The binder covers a largely helical surface of phage tail protein GpE+E, from Pseudomonadota, where nonpolar side chains lie beside loops bearing acidic ones. It is a 76-residue minibinder, and each of its mutants is made from, and compared with, the running best. All structures and binding changes described here are computational predictions, with no measurement to confirm them.

Target sequence: MSQTPKTVTIPLEEPILRGEQKIDQLTLRRPQAGELRGVRLAELTNGDVGAVLAVLPRISSPILTPTEAAELDPVDLAAATSEIIGFFMTKPQRQELEARKSSY

Starting binder sequence: DEEEESEEEEELKEYFGLQFRILARLFKQLIKEPNFKNNPKRRRRLKRFFKKLAREFREYDPDFDEEEFEEFLEAI

In silico complex, binder last:
Amino acid sequence: MSQTPKTVTIPLEEPILRGEQKIDQLTLRRPQAGELRGVRLAELTNGDVGAVLAVLPRISSPILTPTEAAELDPVDLAAATSEIIGFFMTKPQRQELEARKSSY
Amino acid sequence: DEEEESEEEEELKEYFGLQFRILARLFKQLIKEPNFKNNPKRRRRLKRFFKKLAREFREYDPDFDEEEFEEFLEAI
Repeated sequence: MSQTPKTVTIPLEEPILRGEQKIDQLTLRRPQAGELRGVRLAELTNGDVGAVLAVLPRISSPILTPTEAAELDPVDLAAATSEIIGFFMTKPQRQELEARKSSY
Repeated sequence: DEEEESEEEEELKEYFGLQFRILARLFKQLIKEPNFKNNPKRRRRLKRFFKKLAREFREYDPDFDEEEFEEFLEAI
């Protein structure tokens, strides 16, 4: 049974350096209901920076420290926010959006 | 005829408008940060990204307020 993608990978405009390691992409997974507890869903879906930064470390691979998340390039944070919001679109809304993008 | 059957189109416009306003709200928060104001590379990168995003939404939502968006870009 095919489902919406469980994960999405975002290339970073500014890689995160951890010693000799270079993190140049983040993989985000769909949050489970338990991971949303304590987070105001309305603020998250409105793109509030505080709500995004509360959820992002819970669902990213590799896991980000608070300092690393706060220092993300603005473009990278925007891309992550867009993908997080996309996890909450209904299946018909997502299918319609993809159809219009493809113009097929 | 097409006016009555725009309910699906209204839902799509509402969702596109919501996504766009969310990203615009995010950018309003980011441009207030001192590291953004004093970093010309980040300002140029964000402005370029935002212009590209706006052109994509314009293609999907012709009611998009181009003048308001241009004013915001000039403020960046």

At the outset, the binder's first helix lays I22, L26, F27, Q29 and L30 across target N46, V49, P74, A78 and I85. Its third helix sets F49 against target V75 and pairs R42 and R45 with target E14 and D73.

## Mutant 1: Y15->N and Q29->F

Weaker binding is computed for Y15->N with Q29->F. Binder Y15 has no stable contact in the starting model, whereas Q29 rests on target V49 and hydrogen-bonds to its backbone. Phenylalanine cannot make that side-chain bond, which may explain the loss, although the mutant cannot be placed reliably.

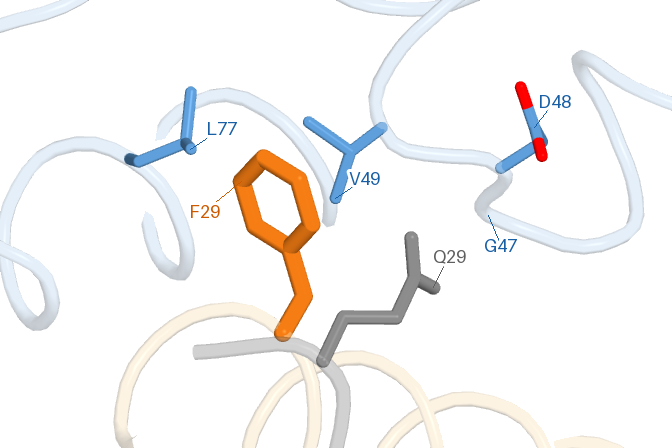
Q29->F near target D48 and V49, with the mutant laid onto the earlier pose, the old side chain gray, the new one orange and target residues blue. Each close-up shows one of several predicted models, with close polar atoms joined by dashes; the discussion ignores those that don't recur across predictions.

## Mutant 2: Y15->L and Q29->A

Y15->L with Q29->A seems to diminish predicted affinity. Alanine also forfeits the hydrogen bond to target V49, and the pose is again uncertain. Failure with both a large and a small replacement suggests that the glutamine's amide matters, but binder Y15 changes each time too.

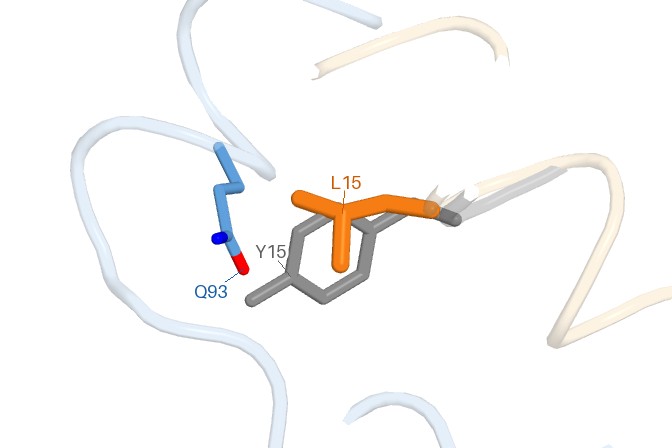
Y15->L beside target Q93.

## Mutant 3: E8->G and E74->G

The combination of E8->G and E74->G helps predicted binding. Binder E8 lies near the like charge of target E96, which glycine only grazes, while binder position 74 has no lasting contact either way. Binder E11 now leans on target P92 and Q93, with a backbone hydrogen bond to the latter. Relief of repulsion plausibly lets this end of the helix settle. Both glycines enter the running best.

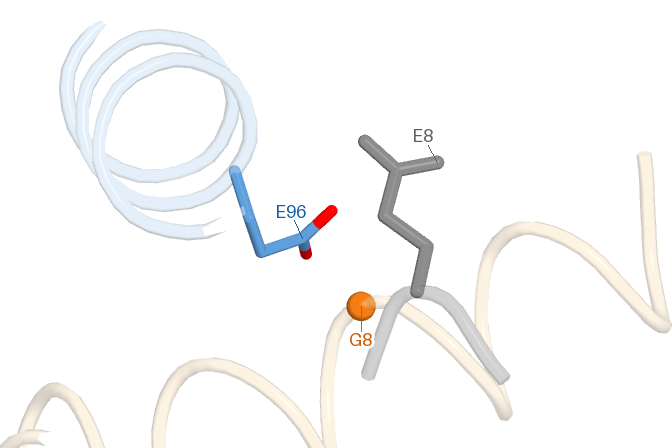
E8->G near target E96, with the old binder laid onto the new pose.

## Mutant 4: E11->D and L23->V

Under E11->D and L23->V, modelled binding is worse. The shorter aspartate loses the hold on target P92 and Q93 and merely brushes R100. Binder L23 lies against target A78, T81 and S82, a patch that valine hardly reaches. Both mutations preserve chemical character, so lost reach is a likely cause.

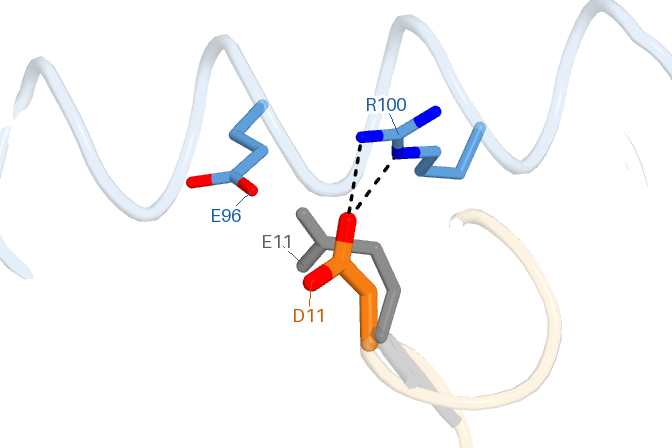
E11->D near target E96 and R100, with the old binder laid onto the new pose.

## Mutant 5: L12->Q and L46->M

For L12->Q with L46->M, the computed result is approximate parity with the running best. Glutamine gives up the leucine's packing against target Q93, E96, L97 and R100, and binder E11 also disengages. Methionine shifts the contact at binder position 46 from target V75 to P74, while binder I22, Q29 and R42 gain contacts. Gains and losses may cancel, and neither mutation is retained.

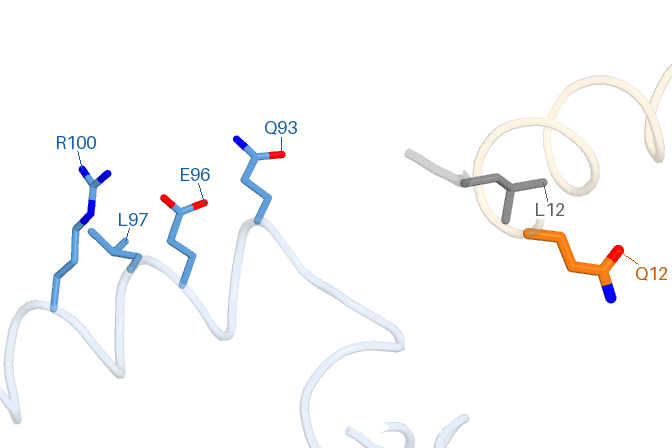
L12->Q beside target Q93, E96, L97 and R100.

## Mutant 6: L26->I and R45->F

Applied together, L26->I and R45->F are predicted to be highly detrimental to binding. Binder L26 sits on target V49 and T81, and R45 forms salt bridges with target E13, E14 and D73. No dependable pose emerges. Phenylalanine offers this acidic cluster no charge, and the beta-branched isoleucine may also fit less well.

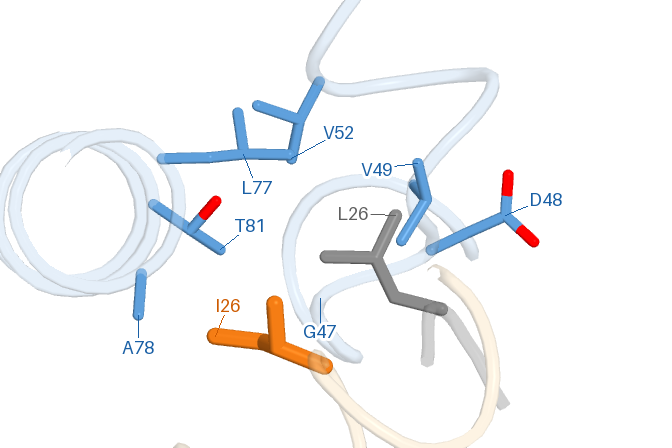
L26->I among target V49, L77, A78 and T81.

## Mutant 7: G8->D and F49->L

Much weaker binding is computed for G8->D with F49->L. Aspartate returns a negative charge to the position near target E96, and leucine removes the broad ring that covers target V75, A78 and A79. Renewed repulsion and reduced nonpolar coverage are both plausible causes, but the placement is too uncertain to distinguish them.

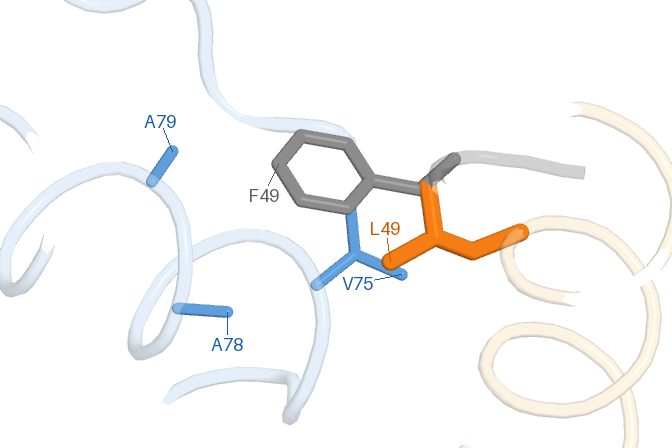
F49->L beside target V75, A78 and A79.

## Mutant 8: E9->W and R42->H

E9->W with R42->H is predicted to lower affinity. Tryptophan lies against target R100, which the glutamate scarcely meets. Histidine keeps a contact with target P74, but trades the arginine's salt bridges to E14 and D73 for a hydrogen bond to D73. A shorter, mostly neutral side chain probably serves these acids less well than the added packing can repay.

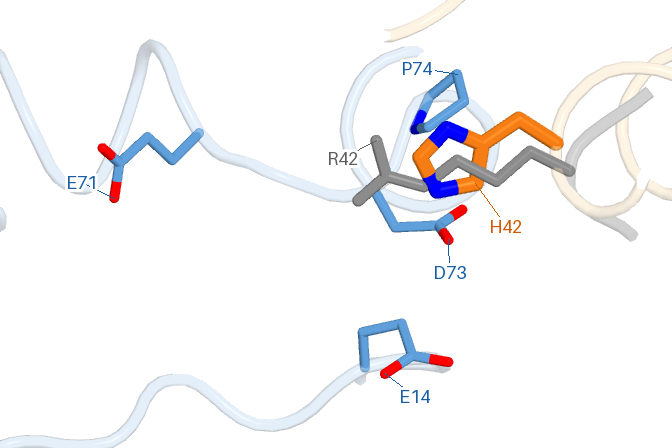
R42->H near target E14, D73 and P74.

## Mutant 9: I22->R and E59->Q

The I22->R and E59->Q change badly hurts predicted binding. Binder I22 nestles against target T45 and I85, whereas E59 only skims target R100 and Y104. The mutant has no trustworthy pose, but a long, charged arginine in a closely packed site is the likelier difficulty.

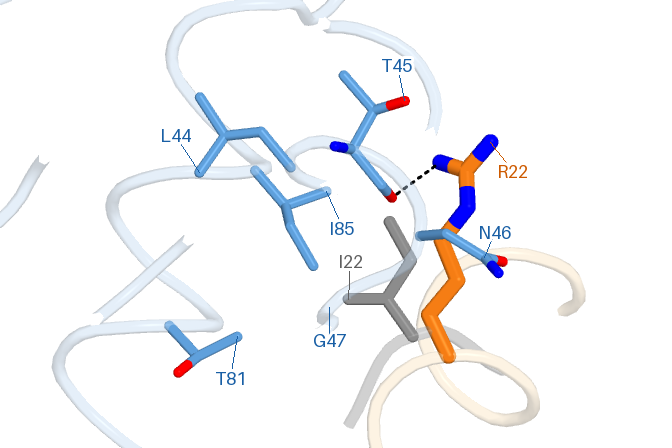
I22->R among target T45, N46, T81 and I85.

## Mutant 10: Y15->R and R42->K

Under Y15->R and R42->K, binding is expected to be far worse. In the running best, binder Y15 spreads over target I85, G86, M89 and Q93, a partly nonpolar patch that may resist a charge. Lysine preserves the charge at binder position 42, but lacks the guanidinium group that engages target E14 and D73. The model cannot seat this mutant with confidence, and either mutation could be responsible.

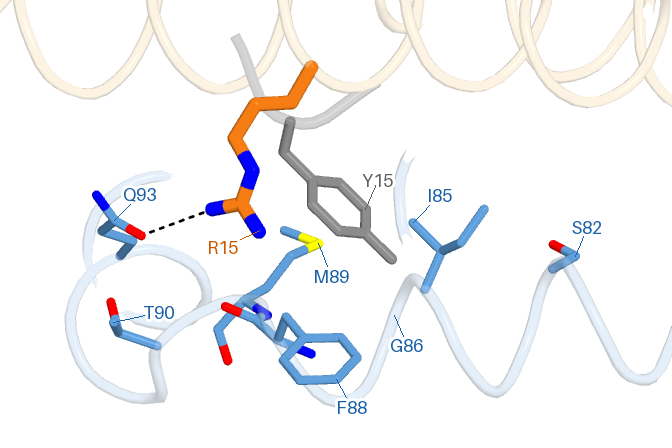
Y15->R beside target I85, G86, M89 and Q93.

## Mutant 11: I22->A and L46->M

With I22->A and L46->M, the predicted result is a gain over the running best. Alanine touches target N46 in place of T45 and I85, and methionine again moves from target V75 to P74. Binder R25 gains a salt bridge to target E43, and binder L18 and Q19 meet target I85 and S82, though some packing elsewhere is lost. A smaller residue at position 22 may let the helix sit more favorably, but methionine could share the credit. Both are carried forward.

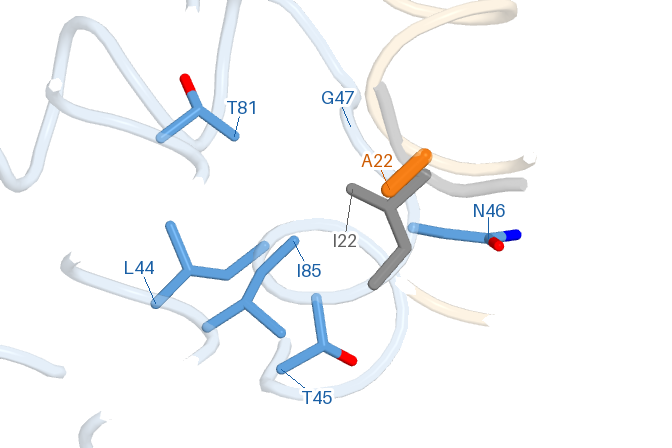
I22->A near target T45, N46 and I85.

## Mutant 12: Y15->F and R25->N

Y15->F with R25->N is predicted to be roughly neutral for binding. Phenylalanine keeps the tyrosine's contacts with target G86, M89 and Q93 and adds I85, suggesting that the hydroxyl is dispensable. Asparagine retains the hydrogen bond to the backbone of target N46 but loses the salt bridges to E43 and D48. These may contribute little, or the ring may compensate. The running best is unchanged.

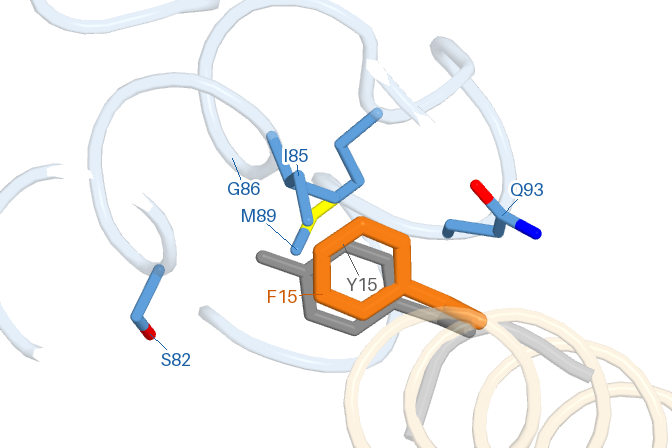
Y15->F beside target I85, G86, M89 and Q93.

## Mutant 13: Y15->P and Q19->E

Weaker binding is computed for Y15->P with Q19->E. Proline still meets target M89 and Q93 but leaves G86, and may distort the helix, since binder E11 and L12 also lose contacts. Glutamate keeps a hydrogen bond to target S82 and pairs with target K101, yet loses the glutamine's packing on S82 and I85 and its bond to the S82 backbone.

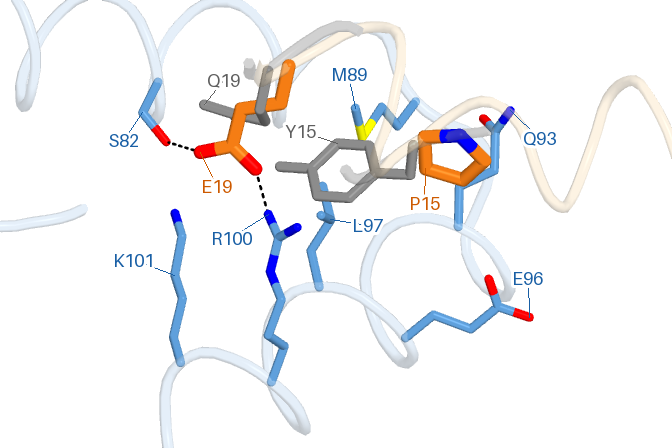
Y15->P and Q19->E near target S82, M89, Q93 and K101.

## Mutant 14: Q19->V and R42->N

Q19->V with R42->N seems to reduce computed affinity. Valine cannot hydrogen-bond to target S82 and makes only glancing contact there and at I85. Asparagine loses the arginine's salt bridges to target E14 and D73 and its hydrogen bond to the E71 backbone. Both replacements appear too short for their partners.

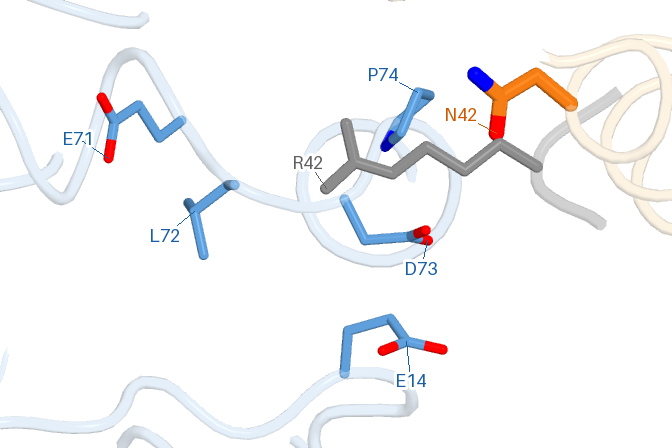
R42->N near target E14, E71, D73 and P74.

## Mutant 15: Q19->K and F27->T

The pairing of Q19->K and F27->T greatly helps predicted binding. Like glutamine, lysine hydrogen-bonds to target S82 and lies along S82 and I85, though without the backbone bond. Threonine abandons the ring's contacts with target P74 and A78, while binder Y15, L23 and L26 gain target I85, S82 and T81, respectively, and some other packing lapses. Removing bulk may allow the helix to reseat, but the contacts do not explain so large a gain. Both mutations join the running best.

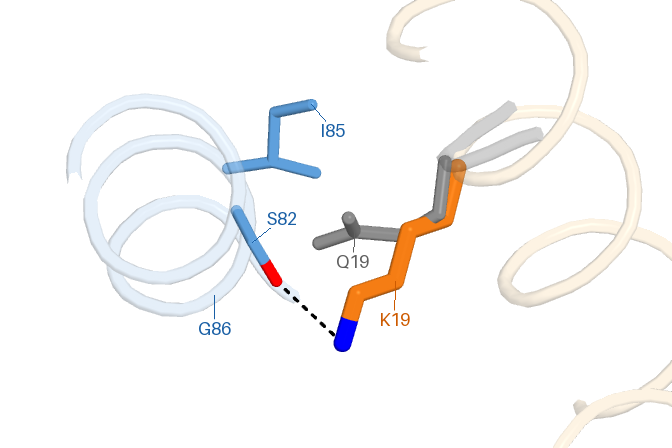
Q19->K beside target S82, I85 and G86.

## Mutant 16: L12->N and K19->R

Under L12->N and K19->R, modelled binding is worse. Asparagine loses the leucine's packing against target E96, L97 and R100. Arginine keeps the hydrogen bond to target S82 but no longer lies along S82 and I85, so charge alone seems insufficient here. Because L12->Q is tolerated in mutant 5, the loss cannot simply be assigned to position 12.

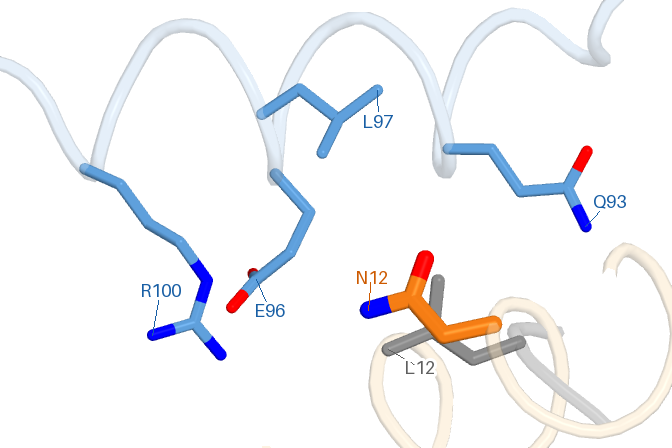
L12->N beside target Q93, E96, L97 and R100.

## The resulting design and the target's preferences

The best design overall is mutant 15, which carries E8->G, Q19->K, I22->A, F27->T, L46->M and E74->G. It has a confidently modelled interface and is predicted to bind far better than the starting binder.

Final binder sequence: DEEEESEGEEELKEYFGLKFRALARLTKQLIKEPNFKNNPKRRRRMKRFFKKLAREFREYDPDFDEEEFEEFLGAI

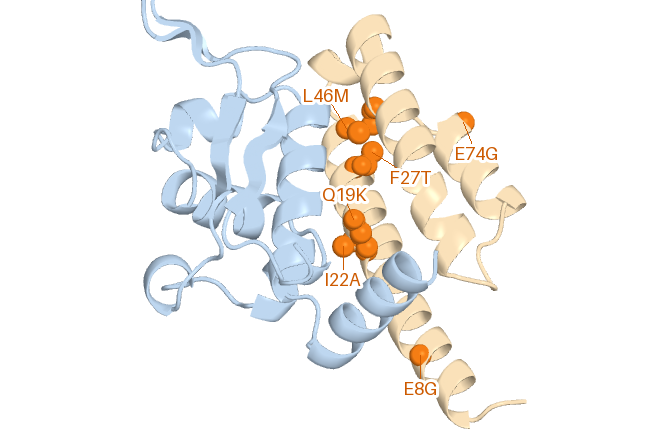
The final complex, with the target pale blue, the binder pale orange and side chains that differ from the start as orange spheres.

Since the mutations come in pairs, each positional preference is an inference. Along the binder's first helix, the predictions favor glutamate at 11 against target P92 and Q93, an aromatic ring at 15 over target I85 and M89, and lysine at 19 against target S82. They favor a small residue at 22, leucines at 23 and 26 around target T81, and glutamine at 29 for the backbone of target V49. Position 27 needs no ring, while L12 and R25 make contacts but appear more negotiable.

On the third helix, the predictions favor arginines at 42 and 45 facing the acidic cluster of target E13, E14 and D73, with methionine at 46 and phenylalanine at 49 covering target V75 and its neighbors. They disfavor an acid at binder position 8 near target E96, arginine at 15 or 22, shortened side chains at 11 and 23, and the replacements tried for Q29, R42 and R45.